Target, a transposase IS200-like domain-containing protein from Bacillota: MDNSYHRHNRRKYSLKVHIVLVTKYRKQLLKGSIADDVKQKIFDIANTRGYEIITMETDHMHFLISYDTTDRVCDIVKIVKQETTYYLWQKYGSFLSKQYWKKRIFWSDEYFACSIGEVSSATIQKYIESQG

Starting design, a 94-residue minibinder: DRERIRRLLRRTEEARDPEEKRRLLIELVRAMIEARGGGEAGEIANFMLLALEKMRDFSSPDMQEAFMIYVRYLIRALGLLTAAEIEEERRRRQ

In silico complex, binder last:
Amino acid sequence: MDNSYHRHNRRKYSLKVHIVLVTKYRKQLLKGSIADDVKQKIFDIANTRGYEIITMETDHMHFLISYDTTDRVCDIVKIVKQETTYYLWQKYGSFLSKQYWKKRIFWSDEYFACSIGEVSSATIQKYIESQG
Amino acid sequence: DRERIRRLLRRTEEARDPEEKRRLLIELVRAMIEARGGGEAGEIANFMLLALEKMRDFSSPDMQEAFMIYVRYLIRALGLLTAAEIEEERRRRQ
Repeated sequence: MDNSYHRHNRRKYSLKVHIVLVTKYRKQLLKGSIADDVKQKIFDIANTRGYEIITMETDHMHFLISYDTTDRVCDIVKIVKQETTYYLWQKYGSFLSKQYWKKRIFWSDEYFACSIGEVSSATIQKYIESQG
Repeated sequence: DRERIRRLLRRTEEARDPEEKRRLLIELVRAMIEARGGGEAGEIANFMLLALEKMRDFSSPDMQEAFMIYVRYLIRALGLLTAAEIEEERRRRQ
């Protein structure tokens, strides 16, 4: 257990962010067991990392999470993408190799994220910069 | 308001030129704010508007789809169109 978790300046522990992930090339892959497994894997990642999943939409991946001010949204997205991609390729590798021929990918590099509460020009600029 | 939102959604779904799609998205998000712009969903809509206006390159189809996914969510969350109406406009594009 990490004792630094409770050191000080822990006054904003209900930050929320909407995250939208898109499959690479917008392939219609989030169906059936793949969709169920991605959903469950994101819950598992959240539980391990201390994020709280507030809502999750299954048709295209949109979820709302609560996170700690010591976490960065870009890092949260990176973790979710990496761990779900690895998991899906382990379980569905034969199918996915037909979709993403030469690379072990699943998600687009591009995503949308919006923190709820105070939205500022600096927050928007950081989001835009993280996409470039 | 419902008819305007639905018409703008249709046009936005159908748009193939990135800059036209960006312009229509901006127009759609503004209409959403005018109709139901308060609260948490309104803050998000304002963020989307600013992001769309500040973005230099909207040519990525994946980024376009990310914005479309979230706009569809917001339209439903604001009660501006039903899920069925939103899905119908999405399918018409196909």

The site centred on target strands bearing His18, Val20, His62, Phe112, Cys114 and Ile116, bordered by loops carrying Arg26, Glu57, Ser108 and Glu110. The binder met it with helices 3 and 4. All structures and changes in binding described here were computed, not measured.

## Mutant 1

With Phe47 to Gln and Met48 to Phe, the binder was expected to bind more tightly. In helix 3, Phe47 had rested against target Phe112, Cys114, Ile124 and Tyr127, whereas Gln47 only grazed the surface. Phe48 kept methionine's contact with target Phe112, and binder Met63 gained contacts with target Tyr111 and Phe112. Better packing around Phe112 may have outweighed the losses, though neither swap was tested alone. This mutant became the parent sequence.

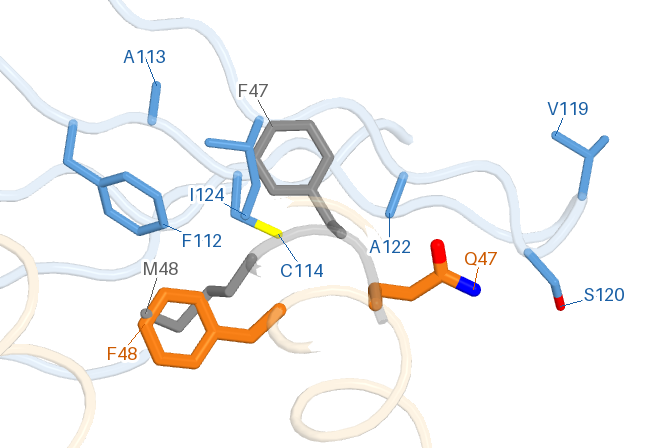
Phe47 to Gln and Met48 to Phe near target Phe112, Cys114 and Ile124, with old side chains gray, new ones orange and target residues blue. Only one of the repeated predictions is pictured each time, with dashes for its possible hydrogen bonds; the text goes by what most predictions agree on, which may be fewer bonds.

## Mutant 2

The predicted outcome for Glu40 to Arg and Glu65 to Pro, relative to the parent sequence, was a large loss. Binder position 40 only brushed the target in either form. Pro65 kept glutamate's contact with target Arg26 but lost Val22, and proline, lacking a backbone NH, may also have strained helix 4.

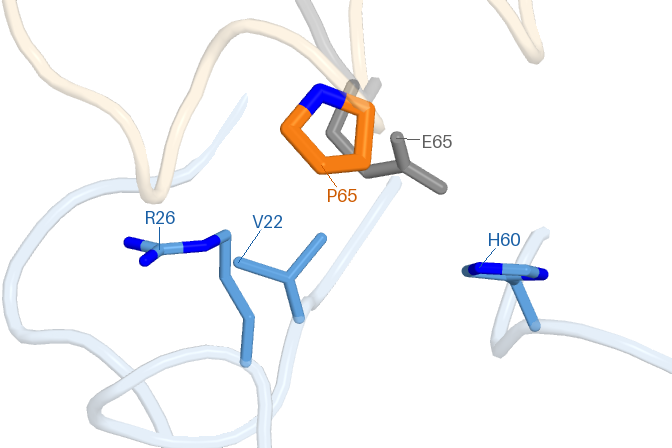
Glu65 to Pro beside target Val22, Arg26 and His60.

## Mutant 3

Given Glu40 to Met and Arg76 to Asn, binding was predicted to drop. Met40 reached target Val119, but Asn76 gave up arginine's salt bridge to target Glu57, and the binder shifted. The added hydrophobic contact apparently could not replace the charge pair.

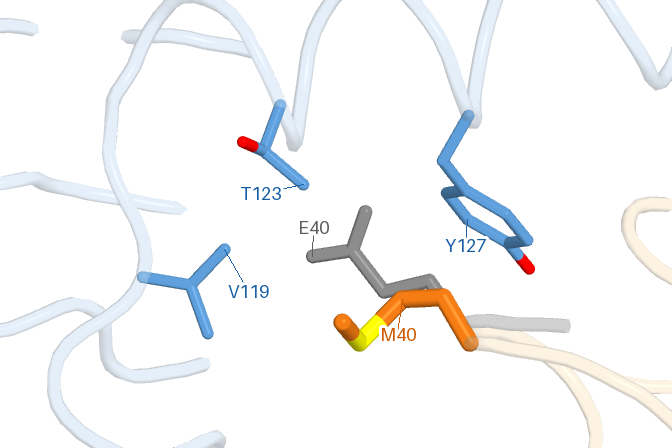
Glu40 to Met near target Val119, Thr123 and Tyr127, with the old binder overlaid on the new pose.

## Mutant 4

The form carrying Glu65 to Trp and Ala66 to Ile was modelled to grip the target less tightly. Trp65 retained glutamate's partners. Ala66 had touched only target Val20, while Ile66 also met Val22, Glu110, Tyr111 and Phe112. The binder moved, and its Met63 and Tyr70 lost some packing, suggesting that the extra bulk unseated helix 4.

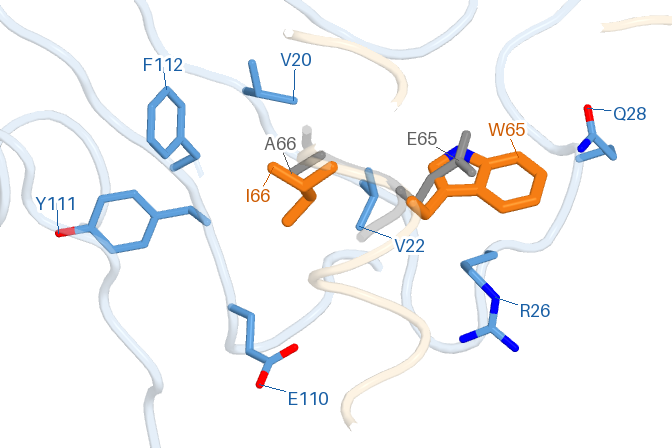
Glu65 to Trp and Ala66 to Ile among target Val20, Val22, Arg26 and Phe112.

## Mutant 5

In predicted binding, Tyr70 to Phe, Thr82 to Ser and Ile86 to Val made the binder superior to the parent sequence. Phe70 kept tyrosine's contacts with target His18, Val20 and Phe112, and exchanged His62 for Cys114. Shedding the hydroxyl plausibly suited this largely nonpolar patch. Binder positions 82 and 86 made no lasting target contact, although indirect contributions could not be excluded. All three swaps entered the parent sequence.

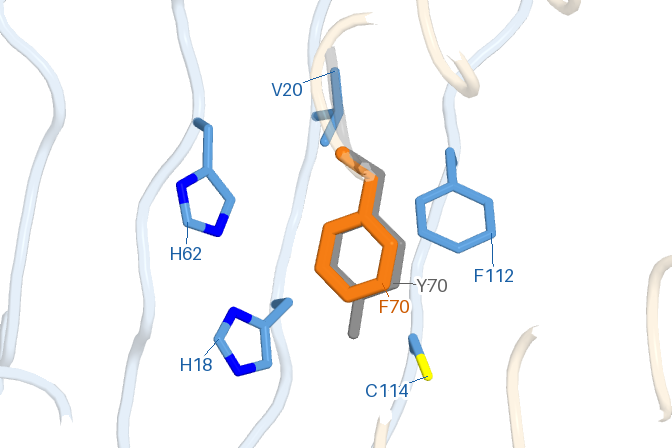
Tyr70 to Phe among target His18, Val20, Phe112 and Cys114, with the old binder overlaid on the new pose.

## Mutant 6

With Gln47 to Phe and Phe70 to Glu, the binder was expected to bind far less tightly. Phe47 settled against target Cys114. Glu70 hydrogen-bonded to target His18 and His62 but abandoned Val20 and Cys114, and binder Met63 and Ala66 also lost packing. The new bonds probably did not repay the cost of burying a charge where a ring had been.

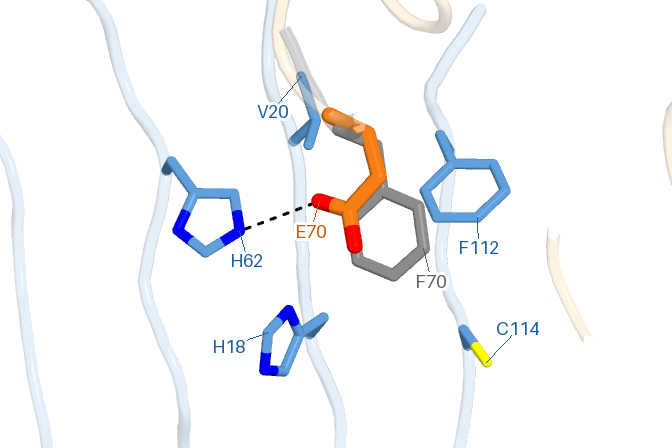
Phe70 to Glu among target His18, Val20, His62 and Phe112.

## Mutant 7

The computed outcome for Ser59 to Glu, Phe70 to Glu and Ser82 to Thr was a loss against the parent sequence. Binder loop positions 59 and 82 had no stable partners before or after. Glu70 again traded nonpolar packing for hydrogen bonds to target His18 and His62, the likeliest cause. The binder shifted, and new contacts, including its Glu43 with target Ile116, evidently did not compensate.

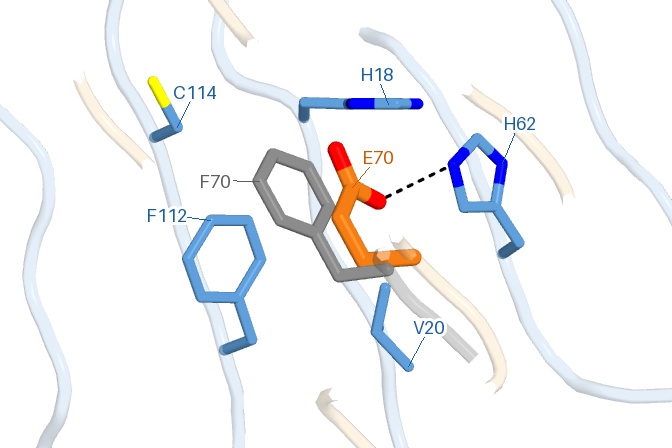
Phe70 to Glu beside target His18, His62, Phe112 and Cys114.

## Mutant 8

Given Glu40 to Gln and Asp62 to Pro, predicted binding dropped sharply. Near the start of helix 4, Asp62 had formed a salt bridge with target Arg26 and a hydrogen bond with Ser108. Proline could supply neither and lay against target Val22 instead. Losing this polar anchor probably mattered, although position 40 also let go of target Ile116.

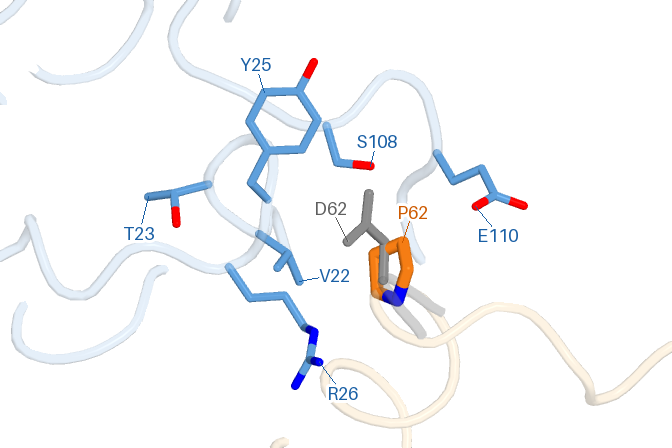
Asp62 to Pro near target Val22, Arg26 and Ser108.

## Mutant 9

The form carrying Glu40 to Gln, Tyr73 to Asn and Ala83 to Arg was predicted to grip the target much less tightly. Position 40 left target Ile116 for Val119 and Ser120, and Arg83 skimmed target Asp59. Tyr73 had covered target His18 and His62, whereas the smaller Asn73 reached only His62. Its hydrogen bond there may have been a poor substitute for the ring.

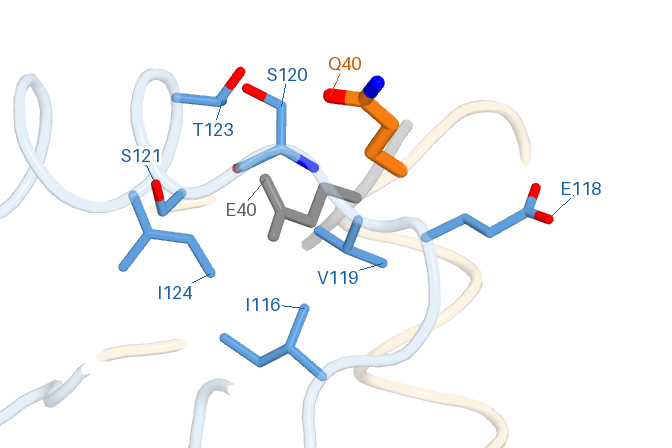
Glu40 to Gln near target Ile116, Val119 and Ser120.

## Mutant 10

In modelled binding, Gln47 to Phe, Leu50 to Ala and Phe70 to Glu left the binder inferior to the parent sequence. Phe47 met target Cys114 and Ile116 in a shifted pose, while position 50 remained unengaged. Glu70 once more bonded to the target histidines at the expense of packing. The contacts did not clearly explain why the loss was milder than in mutant 6.

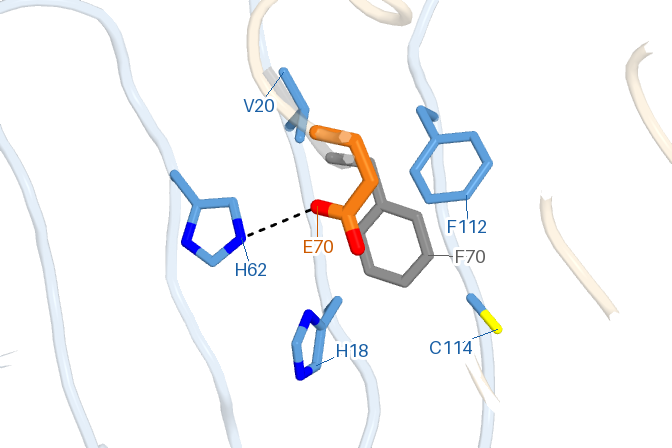
Phe70 to Glu facing target His18, Val20, His62 and Cys114.

## Mutant 11

With Gln47 to Leu, Met63 to Asp and Phe67 to Leu, the binder was expected to bind much less tightly. It could not be placed reliably, so its new contacts were unknown. Met63 had lain across target Glu110, Tyr111 and Phe112, with Phe67 also against Phe112. The swaps may have eroded this cluster while setting a negative charge beside Glu110.

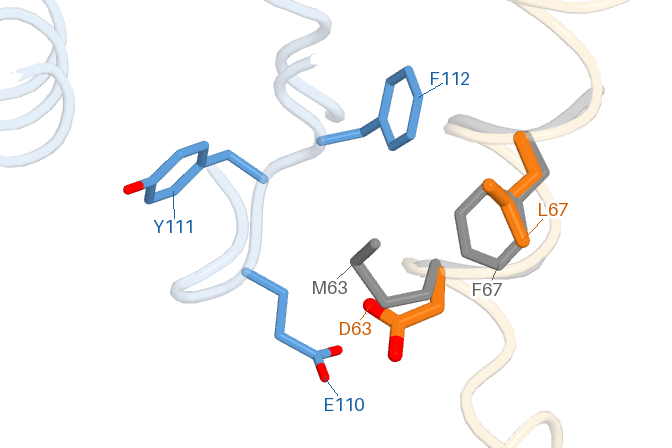
Met63 to Asp and Phe67 to Leu near target Glu110, Tyr111 and Phe112, with the mutant overlaid on the earlier design's pose.

## Mutant 12

The predicted outcome for Ser60 to Asp, Tyr73 to Trp and Ala77 to Leu was a heavy loss. Asp60 forfeited serine's hydrogen bond to target Glu110. Trp73 stayed on target His18 and His62, and Leu77 newly reached target Tyr127. The missing hydrogen bond or crowding by larger side chains might have contributed, but the contacts hardly accounted for so large an effect.

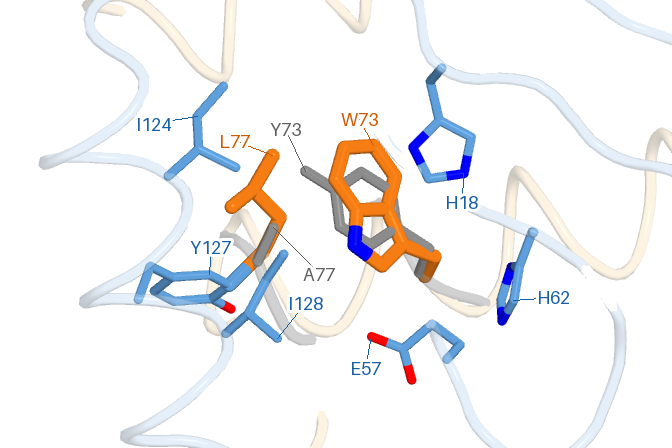
Tyr73 to Trp and Ala77 to Leu near target His18, His62 and Tyr127.

## Mutant 13

Given Glu40 to Gln and Arg76 to Phe, computed binding fell. Gln40 made only glancing contact with target Ile116, and Phe76 found no partner to replace target Glu57. As in mutant 3, the result suggested a useful salt bridge, though both mutants also altered binder Glu40.

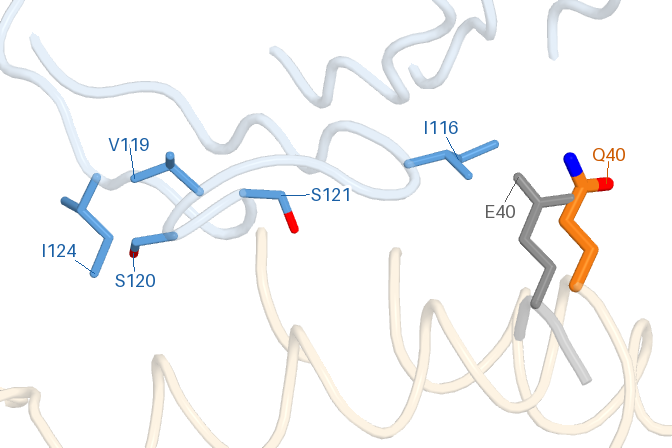
Glu40 to Gln beside target Ile116, Val119 and Ile124.

## Mutant 14

The form carrying Glu40 to Val, Met63 to Arg and Tyr73 to Met was expected to hold the target less tightly. Arg63 formed a salt bridge with target Glu110 but lacked methionine's packing against Tyr111 and Phe112. The binder shifted, with Val40 meeting target Thr123 and Tyr127, while Met73 kept both histidine contacts. Position 63 seemed better served by packing than by charge, though its swap was not isolated.

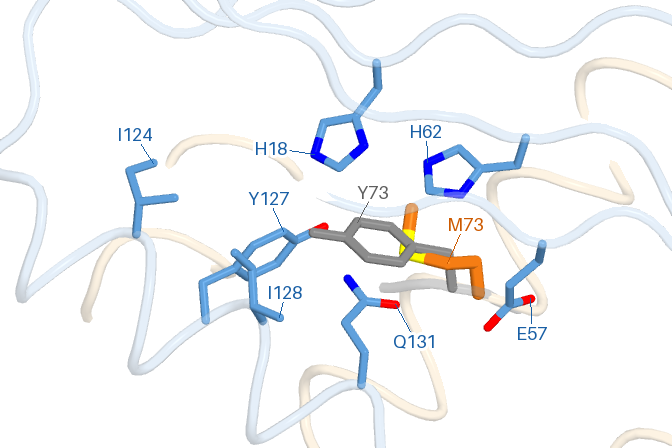
Tyr73 to Met near target His18, Glu57 and His62.

## Mutant 15

In predicted binding, Glu65 to Asp, Phe67 to Ala and Leu78 to His made the binder inferior to the parent sequence. Asp65 left target Val22 and paired with Arg26, while binder Asp62 lost that same salt bridge. Ala67 no longer reached target Phe112, nor did Met63 in the shifted pose. Position 78 remained without a partner. Uncovering Phe112 was a plausible cause.

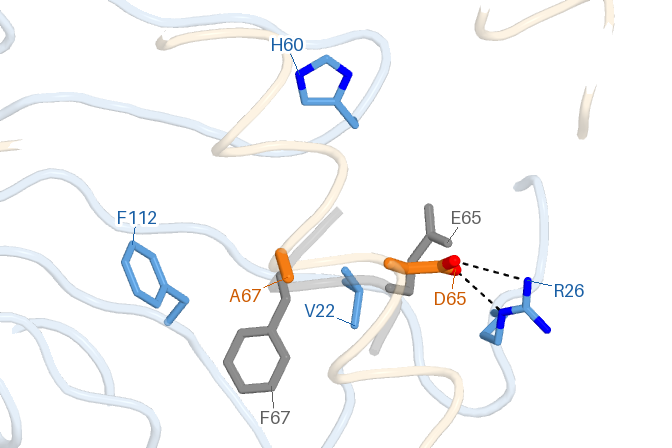
Glu65 to Asp and Phe67 to Ala near target Val22, Arg26 and Phe112.

## Mutant 16

With Asp62 to Gln and Gln94 to Thr, the binder was expected to bind less tightly. Neutral Gln62 touched target Val22 and Ser108 but lost aspartate's salt bridge and hydrogen bond. The binder's terminal residue had no stable contact in either form. Since glutamine suits helices, this suggested that mutant 8 had suffered from the missing carboxylate as well as any proline strain.

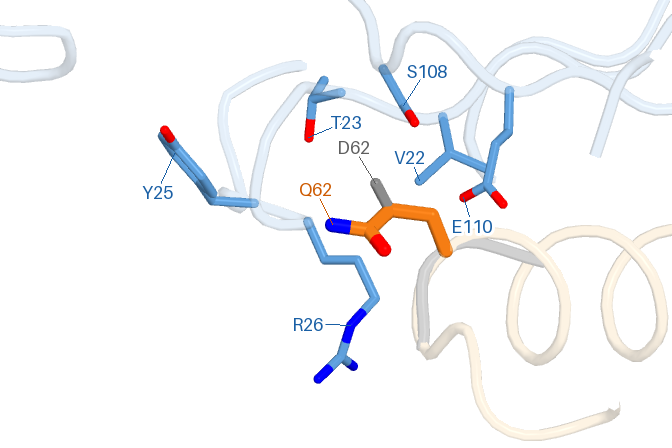
Asp62 to Gln near target Val22, Arg26 and Ser108, with the old binder overlaid on the new pose.

## Final design

Mutant 5 was the best overall: DRERIRRLLRRTEEARDPEEKRRLLIELVRAMIEARGGGEAGEIANQFLLALEKMRDFSSPDMQEAFMIFVRYLIRALGLLSAAEVEEERRRRQ

It carried Phe47 to Gln, Met48 to Phe, Tyr70 to Phe, Thr82 to Ser and Ile86 to Val. It was predicted to bind far better than the starting design, with a confidently modelled interface.

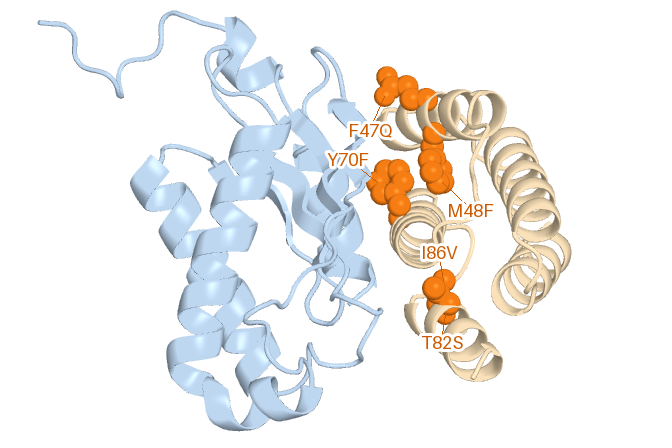
The final complex, with the target pale blue, the binder pale orange and side chains that differ from the start as orange spheres.

The predictions favored a hydrophobic centre carried mainly by binder helix 4: Phe70 against target His18, Val20, Phe112 and Cys114; Phe48, Met63 and Phe67 around target Phe112; Ile69 and a small Ala66 over target Val20; and Tyr73 across target His18 and His62. At the rim they favored matched polar groups: binder Asp62 with target Arg26 and Ser108, Ser60 with target Glu110, and Arg76 with target Glu57. Although swaps were always tested in groups, the predictions argued against charge at binder positions 63 and 70, bulk at 66, smaller side chains at 67 and 73, proline in helix 4, and sacrificing either salt bridge.